# Substitutions in a nanobody against a response regulator receiver protein

The target is a response regulator receiver protein from *Microvirga ossetica*, possibly a single domain of it.

Target sequence: MDKTLPHVLVVESAEAALDYLQEHGSDVAMIFADIRLAGSMDGVQLAKAACTLWPTIRIVLTSGAAVDALDDLPDYVTFMPKPWRGLDVLIEAEKAVHQPQLPVS

Starting nanobody, numbered sequentially along the chain: QVQLQESGGGLVQPGGSLRLSCSASGSGFRILGFGWYRQALGKQRELVANIPSSGNTNYIDSVKGRFTISRDNAKNMVYLQMNSLKPEDTAVYFCNAVVIIYGGRPYVDDYWGQGTQVTVSS

Modelled complex:
Amino acid sequence: MDKTLPHVLVVESAEAALDYLQEHGSDVAMIFADIRLAGSMDGVQLAKAACTLWPTIRIVLTSGAAVDALDDLPDYVTFMPKPWRGLDVLIEAEKAVHQPQLPVS
Amino acid sequence: QVQLQESGGGLVQPGGSLRLSCSASGSGFRILGFGWYRQALGKQRELVANIPSSGNTNYIDSVKGRFTISRDNAKNMVYLQMNSLKPEDTAVYFCNAVVIIYGGRPYVDDYWGQGTQVTVSS
């Protein structure tokens, strides 16, 4: 990964993302995850852990269905509904570089 | 279930040092990381430092260079070494653990200790 540029972690599995963050969390500016992930943990559970342990990382969750998850989304999560474009993700990544997520007080 | 127990608080003169310890016990969980928070009288609880199970530590600016968080994964212990203590460090210090709970569908939760008082005074 290029340490001189913002790093976006595109998540395929919540468990794998947590393992990656524990080794490389200082290199990550943004997490980009679907709420519905393969495996046993979803994107909301990933976001709960990440906001606590890596509080400066910007968290973007995406979904094709706006269901009960919207009522349970933490305030520090940015929601990006599908369909989205590469430009939409790039805009959020640029925000992560210039306006890191503030820790929950 | 997870239980956290802190120790190591006390009264110390400015410039002194203390080391806080916190142990996690129980079963059916995986610790993702620990944190130390503090709450001064009349103030809101604030993060001091956190440490994932491996990798980077994080500190608030006011303690960088003076406090060191560390952990012993084999013992499920987290420590906060506090050097060059100042009166503004006076607070109750709380241990926090962020965990994955197993048993059914895994979920994330966090647990808190009861706190240990640190007082920095002449």
């Amino acid at each position: 990964m290029d340490k001189t540029l913002p790093h976006v972690l595109v998540v395929e599995s919540a468990e794998a993302a947590l393992d990656y963050l524990q080794e490389h969390g200082s290199d990550v500016a943004m997490i980009f995850a679907d709420i519905r992930l393969a495996g046993s943990m979803d994107g909301v559970q990933l976001a709960k852990a990440a906001c606590t342990l890596w509080p400066t990382i910007r968290i973007v969750l995406t979904s094709g269905a706006a269901v009960d998850a919207l009522d349970d989304l933490p305030d520090y999560v940015t929601f990006m509904p599908k369909p989205w474009r590469g430009l939409d993700v790039l805009i959020e990544a640029e925000k992560a570089v210039h306006q890191p997520q503030l820790p929950v007080s | 279930q997870v239980q956290l127990q802190e120790s190591g608080g006390g009264l110390v003169q400015p410039g002194g040092s203390l080391r806080l310890s916190c142990s996690a016990s129980g079963s059916g969980f995986r610790i993702l990381g620990f944190g130390w928070y503090r709450q001064a009288l009349g103030k809101q609880r604030e993060l001091v430092a956190n440490i994932p199970s491996s990798g980077n530590t994080n500190y608030i600016d006011s303690v960088k260079g003076r406090f060191t968080i560390s952990r012993d994964n084999a013992k499920n212990m987290v420590y906060l070494q506090m050097n060059s203590l100042k009166p503004e460090d006076t607070a109750v210090y709380f241990c926090n653990a962020v965990v994955i709970i197993y048993g059914g569908r895994p979920y994330v939760d966090d647990y808190w200790g009861q706190g240990t008082q640190v007082t920095v005074s002449s």

All structures and binding outcomes here are computed predictions, untested by experiment.

## L32D, N50Y and S53H

In the starting binder, the first reference, L32 of CDR1 rests against target L18. In CDR2, N50 touches target L53 and hydrogen-bonds to the T52 backbone, while S53 hydrogen-bonds to target Q22. With L32D, N50Y and S53H, the predicted complex seems far more loosely bound.

No reliable binding mode emerges, and the reference stands. A charge beside target L18 could be costly, as could either bulky ring, but the effects cannot be separated.

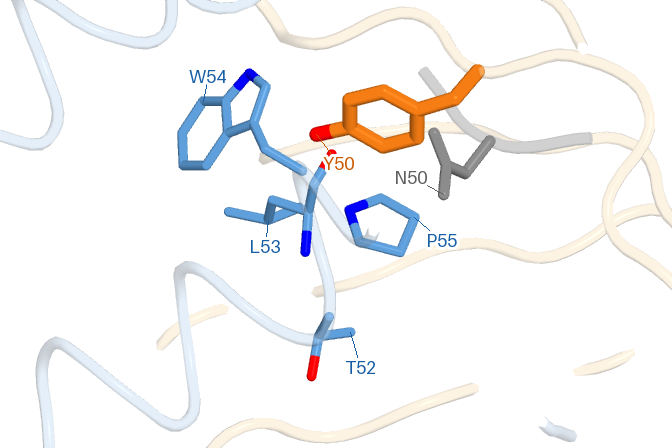
N50Y is shown near target T52, L53, W54 and P55, with the old side chain gray, the new one orange and target residues blue. Each close-up shows one of several predicted models, with close polar atoms joined by dashes; the text follows the consensus of the predictions, so the two can differ.

## F34M and D110Q

Neither binder F34 in CDR1 nor D110 in CDR3 has a persistent contact with the target. Carrying F34M and D110Q, the binder is expected to attach more firmly, and this mutant becomes the reference.

Q110 hydrogen-bonds to target T52, while M34 stays out of contact. Glutamine's longer reach and ability to donate a hydrogen bond may explain the gain, though an indirect effect of M34 is also possible.

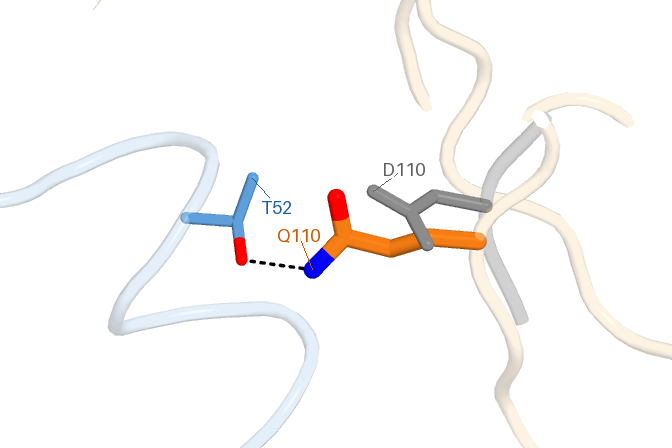
D110Q is shown with target T52.

## P52F

Binder P52, in CDR2, lies against W54 in a target loop. For P52F, the prediction is little or no change in binding, so proline stays.

The ring touches target L53 as well as W54. Binder S54 and N56 gain contacts with target Q22, and V108 with K48. The contacts do not explain why this brings no net benefit.

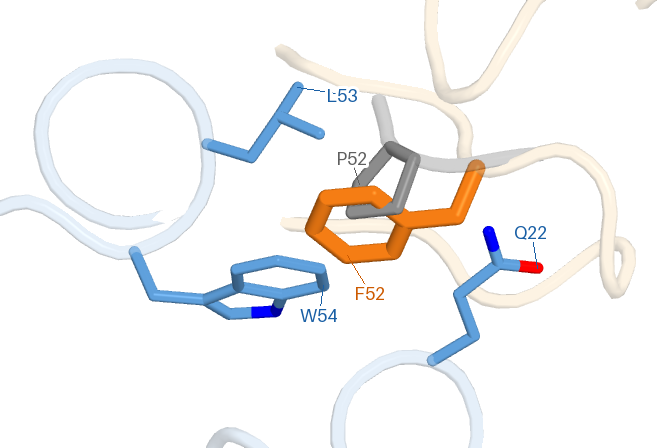
P52F is shown with target Q22, L53 and W54.

## G55Y, N56K and T57A

In CDR2, G55 shares a backbone hydrogen bond with target Q22, N56 hydrogen-bonds to target S26, and T57 has no lasting contact. The modelled interaction benefits from G55Y, N56K and T57A, and all three enter the reference.

Both hydrogen bonds disappear: Y55 and A57 have no stable partner, and K56 only grazes S26. Binder V108, however, now meets target K48. The binder may have settled differently, but no single substitution can be credited.

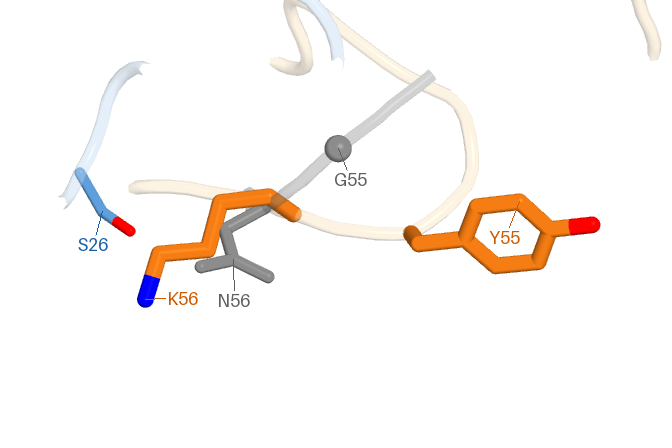
G55Y and N56K are shown with target S26, the old binder laid onto the new pose.

## L32F, P52H and P106L

Binder L32 touches target L18 and bonds through its backbone to Q22. P52 lies against target L53 and W54, and P106 of CDR3 against S40. With L32F, P52H and P106L, the computed complex seems much more loosely bound.

The mutant has no convincing placement and is dropped. Crowding at 32, polarity at 52 and a looser CDR3 are all possible causes.

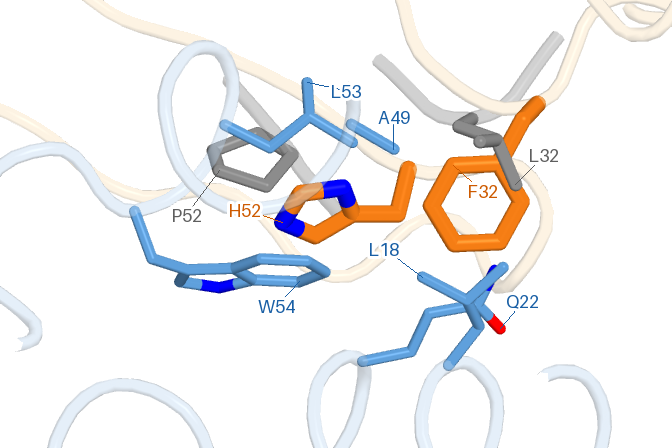
L32F and P52H are shown with target L18, Q22, A49, L53 and W54.

## P52L

Binder P52 still sits against the nonpolar side chains of target L53 and W54. Carrying P52L, the binder is predicted to attach more firmly, and it becomes the reference.

Leucine keeps both partners and adds target Q22. Binder S53 and S54 gain backbone hydrogen bonds to Q22, and K56 bonds to the target E23 backbone, although N50 loses its bond to T52. Leucine probably fills this patch well while freeing CDR2 to fit against the helix bearing Q22.

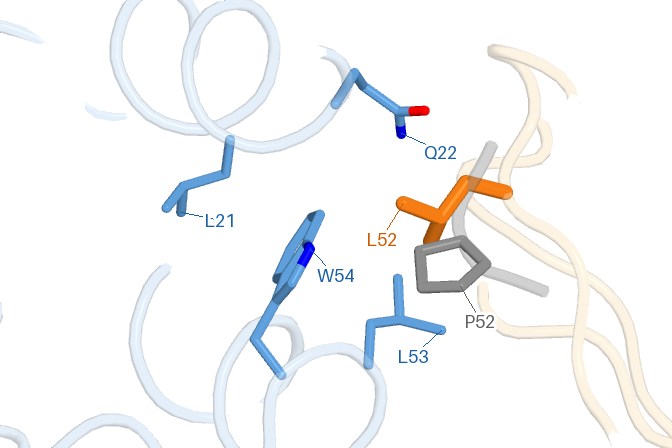
P52L is shown with target L21, Q22, L53 and W54.

## I100P

Binder I100, in CDR3, makes a hydrophobic contact with M41 in a target loop. The forecast for I100P is much worse binding, and isoleucine is retained.

No dependable complex is obtained. Proline offers less reach, lacks a backbone NH and restricts the chain, so it may both forfeit the M41 contact and distort CDR3.

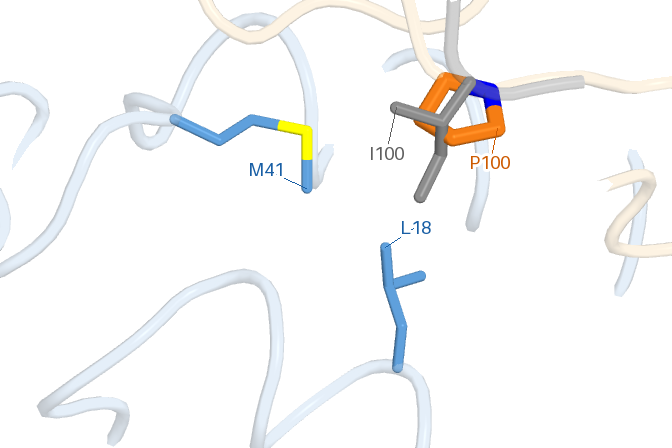
I100P is shown with target L18 and M41, the mutant laid onto the earlier design's pose.

## L32N

Binder L32 now bridges target L18 and L53, with its backbone bonded to Q22. The predicted interaction between the target and the L32N mutant suffers severely, so leucine stays.

The mutant finds no well-defined position. Asparagine is close to leucine in size, which suggests that the trouble is a polar amide placed between hydrophobic side chains.

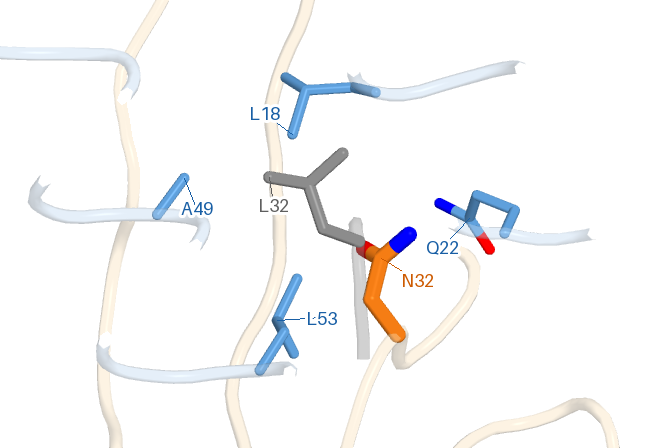
L32N is shown with target L18, Q22, A49 and L53.

## S54N and K56N

Binder S54 hydrogen-bonds to both the backbone and side chain of target Q22, while K56 lies along E23 and bonds to its backbone. With S54N and K56N, the modelled complex seems more loosely bound, and the pair is discarded.

Both asparagines bond to the Q22 backbone, but the other bonds of position 54 and the E23 contact are gone. Serine may fit this tight network better, or a long, positive residue may suit the acidic E23.

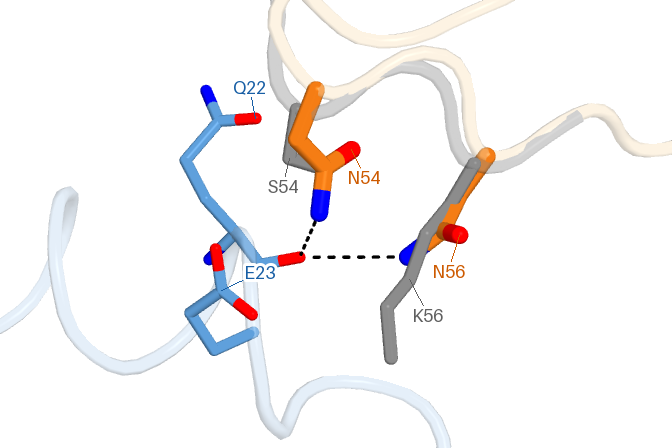
S54N and K56N are shown with target Q22 and E23.

## G33A and P106Q

Binder G33, in CDR1, only brushes target L53, and P106 touches S40. Carrying G33A and P106Q, the binder is expected to attach about as firmly as the reference, which is kept.

A33 makes fuller contact with L53, and Q106 reaches target M41 and shares a backbone hydrogen bond with S40. Binder V108 also gains a bond to target K48, but V98 loses A49 and Q110 loses T52. Gains and losses appear to cancel.

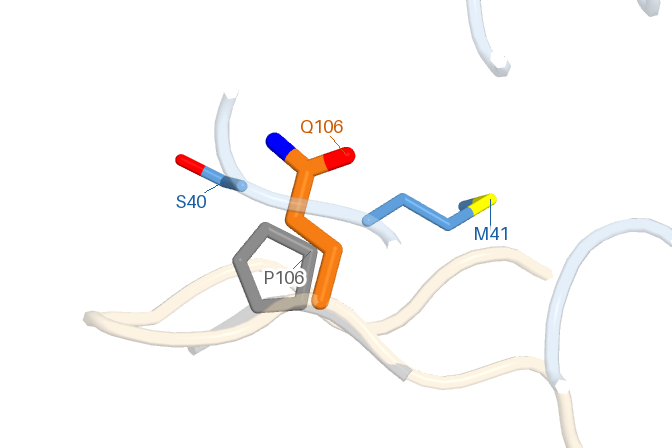
P106Q is shown with target S40 and M41.

## S53A and R105Q

Binder S53 bonds to target Q22 through both backbone and hydroxyl, while R105 of CDR3 skims S40. For S53A with R105Q, predicted binding is essentially unchanged, and neither is adopted.

A53 keeps the backbone bond, Q105 bonds to the S40 backbone, and binder V108 gains a backbone bond to target K48. The serine hydroxyl is either dispensable or compensated for by these additions.

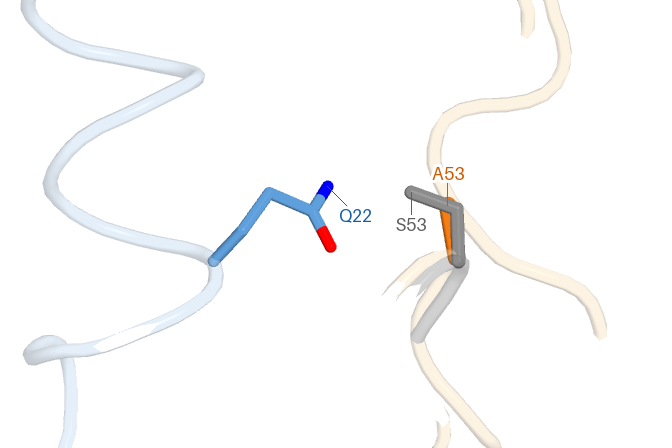
S53A is shown with target Q22.

## S53G, P106L and Y107N

Binder S53 bonds to target Q22, while in CDR3, P106 meets S40 and Y107 leans on Q45. The computed interaction suffers heavily with S53G, P106L and Y107N, and the reference stands.

No credible arrangement emerges. Glycine may loosen CDR2, and asparagine cannot supply tyrosine's broad surface. P106L has now appeared in two strongly disfavored mutants, but never alone, so its role is uncertain.

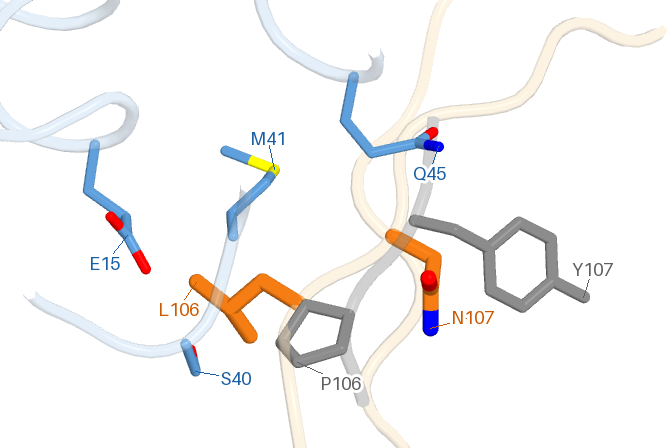
P106L and Y107N are shown with target E15, S40, M41 and Q45, the mutant laid onto the earlier design's pose.

## R105Y

Binder R105 has only a glancing contact with target S40. With R105Y, the predicted complex seems about as tightly bound, and arginine remains.

Tyrosine lightly brushes target S40, M41 and D42. The position probably lies at the rim of the interface, where side-chain identity matters little.

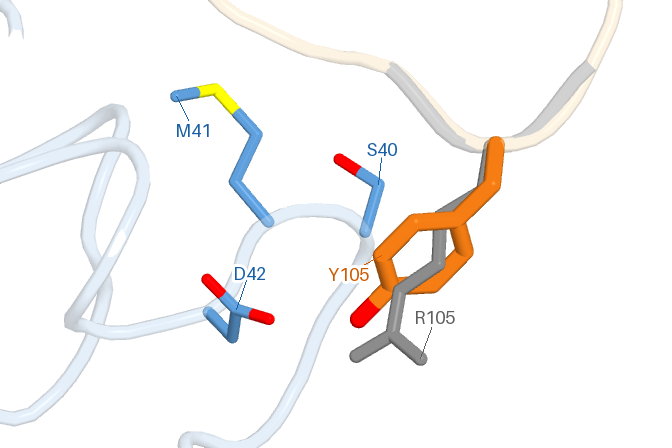
R105Y is shown with target S40, M41 and D42.

## K56R, V108I and D109E

Binder K56 contacts target E23. In CDR3, V108 nestles against target Q45, K48 and A49, with a backbone bond to Q45, while D109 has no regular partner. Carrying K56R, V108I and D109E, the binder is predicted to attach with roughly equal firmness, so none is kept.

R56 stays against E23 but loses the hydrogen bond. I108 adds target M41 and a backbone bond to K48, which E109 grazes. Each substitution preserves its residue's chemical character, which may explain the tolerance.

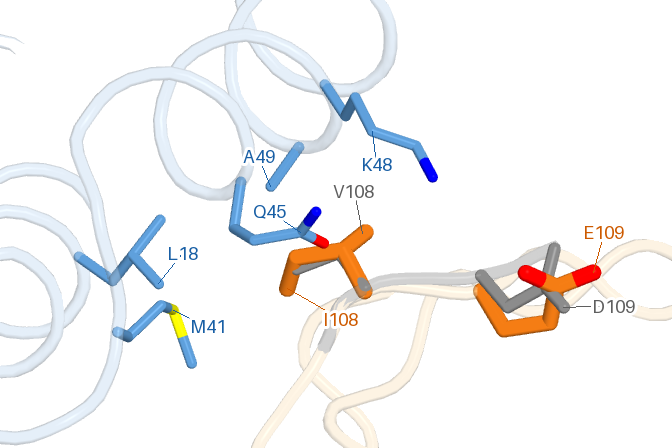
V108I and D109E are shown with target L18, M41, Q45, K48 and A49.

## R105Y and V108Q

Binder R105 skims target S40, and V108 sits against the helix carrying Q45, K48 and A49. The expectation for R105Y with V108Q is much worse binding, and the mutant is set aside.

Y105 gains hydrogen bonds to target D42. Q108 keeps the backbone bond to Q45 and touches K48 and A49, but loses close packing with Q45. Since R105Y alone is neutral, V108Q is the likely cause, probably because this site favors a branched, nonpolar side chain.

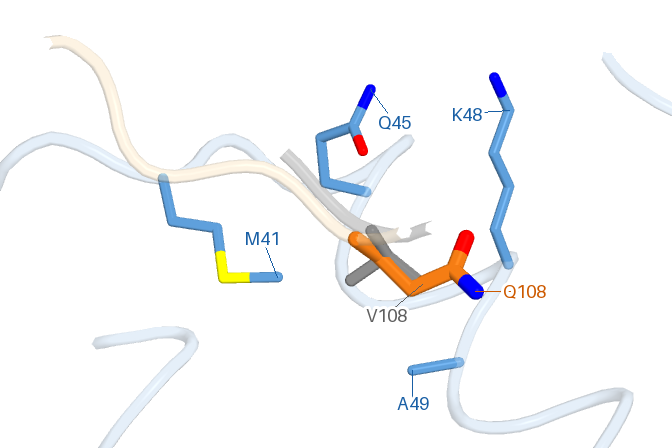
V108Q is shown with target M41, Q45, K48 and A49.

## L52F

Binder L52 fits among target Q22, L53 and W54. The modelled interaction between the target and the L52F mutant suffers, and leucine is retained.

Phenylalanine touches the same residues, but binder L32 loses its bond to target Q22, V98 its contact with A49, and Q110 its bond to T52. The rigid ring may nudge the binder out of position. This agrees with phenylalanine merely matching proline earlier.

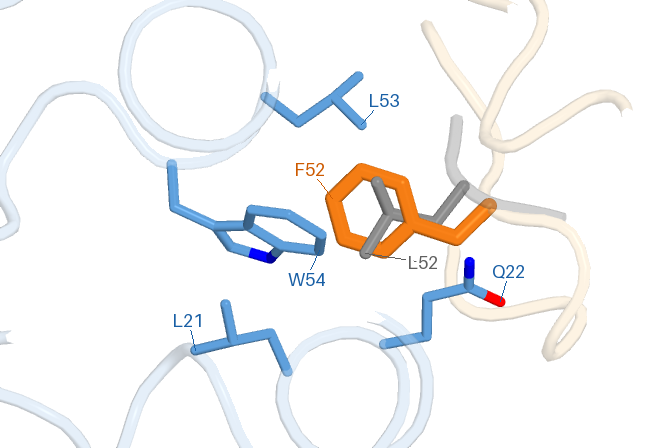
L52F is shown with target L21, Q22, L53 and W54.

## L32Q, L52Y and S53I

Binder L32 touches target L18 and L53, L52 touches Q22, L53 and W54, and S53 hydrogen-bonds to Q22. With L32Q, L52Y and S53I, the predicted complex seems far more loosely bound, and the reference stands.

Q32 keeps only its backbone bond to Q22. Y52 leaves Q22 but hydrogen-bonds to W54 and the L53 backbone, while I53 trades the hydroxyl bond for packing. The losses with L32N and L52F suggest that polarity at 32 and a ring at 52 both contribute.

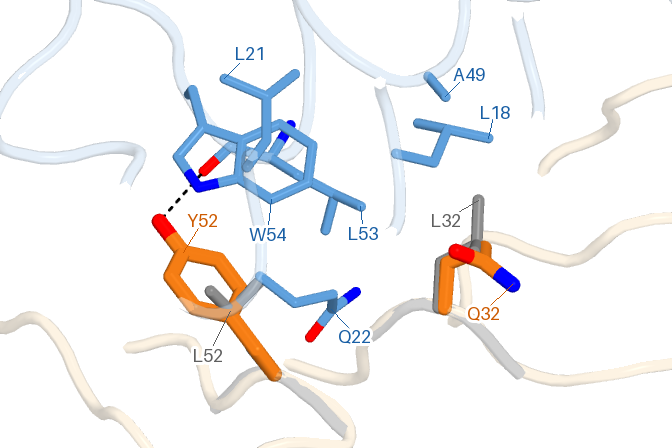
L52Y and L32Q are shown with target L18, L21, Q22, A49, L53 and W54.

## The resulting design

The best design carries F34M, P52L, G55Y, N56K, T57A and D110Q. It is predicted to bind far better than the starting nanobody, with moderate confidence in the modelled interface.

Final sequence: QVQLQESGGGLVQPGGSLRLSCSASGSGFRILGMGWYRQALGKQRELVANILSSYKANYIDSVKGRFTISRDNAKNMVYLQMNSLKPEDTAVYFCNAVVIIYGGRPYVDQYWGQGTQVTVSS

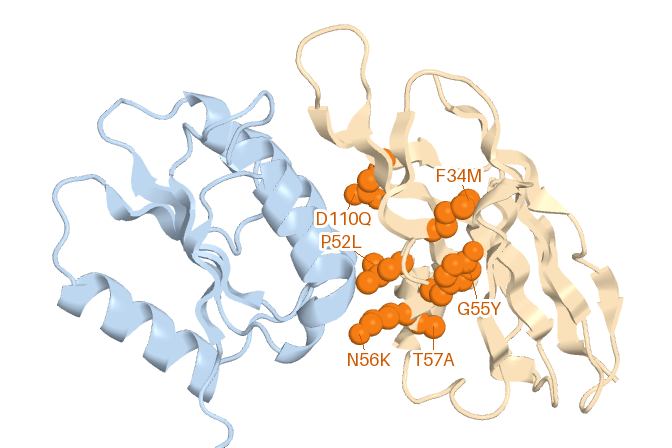
The final complex is shown with the target pale blue, the binder pale orange and the side chains that differ from the start as orange spheres.

## What the target wants from a binder

The predictions favor aliphatic side chains at the center of the interface: leucine at binder 32 against target L18 and L53, leucine at 52 against L53 and W54, isoleucine at 100 against M41, and valine or isoleucine at 108 beside Q45, K48 and A49. Binder V98, against target A49, T52 and L53, belongs to this surface but is never varied.

Around it, the favored design places small residues at 53 and 54 to hydrogen-bond with target Q22, a long basic residue at 56 beside E23, and glutamine at 110 to reach T52. These preferences rest on combined substitutions and are less certain. Binder R30 forms a salt bridge with target D19, and P106 and Y107 cover S40 and Q45, while position 105 tolerates variety.

The predictions argue against polar residues at 32 and probably 108, proline at 100, and aromatic rings in place of L52. Added hydrogen bonds at the rim do not appear to repay lost hydrophobic packing at the center.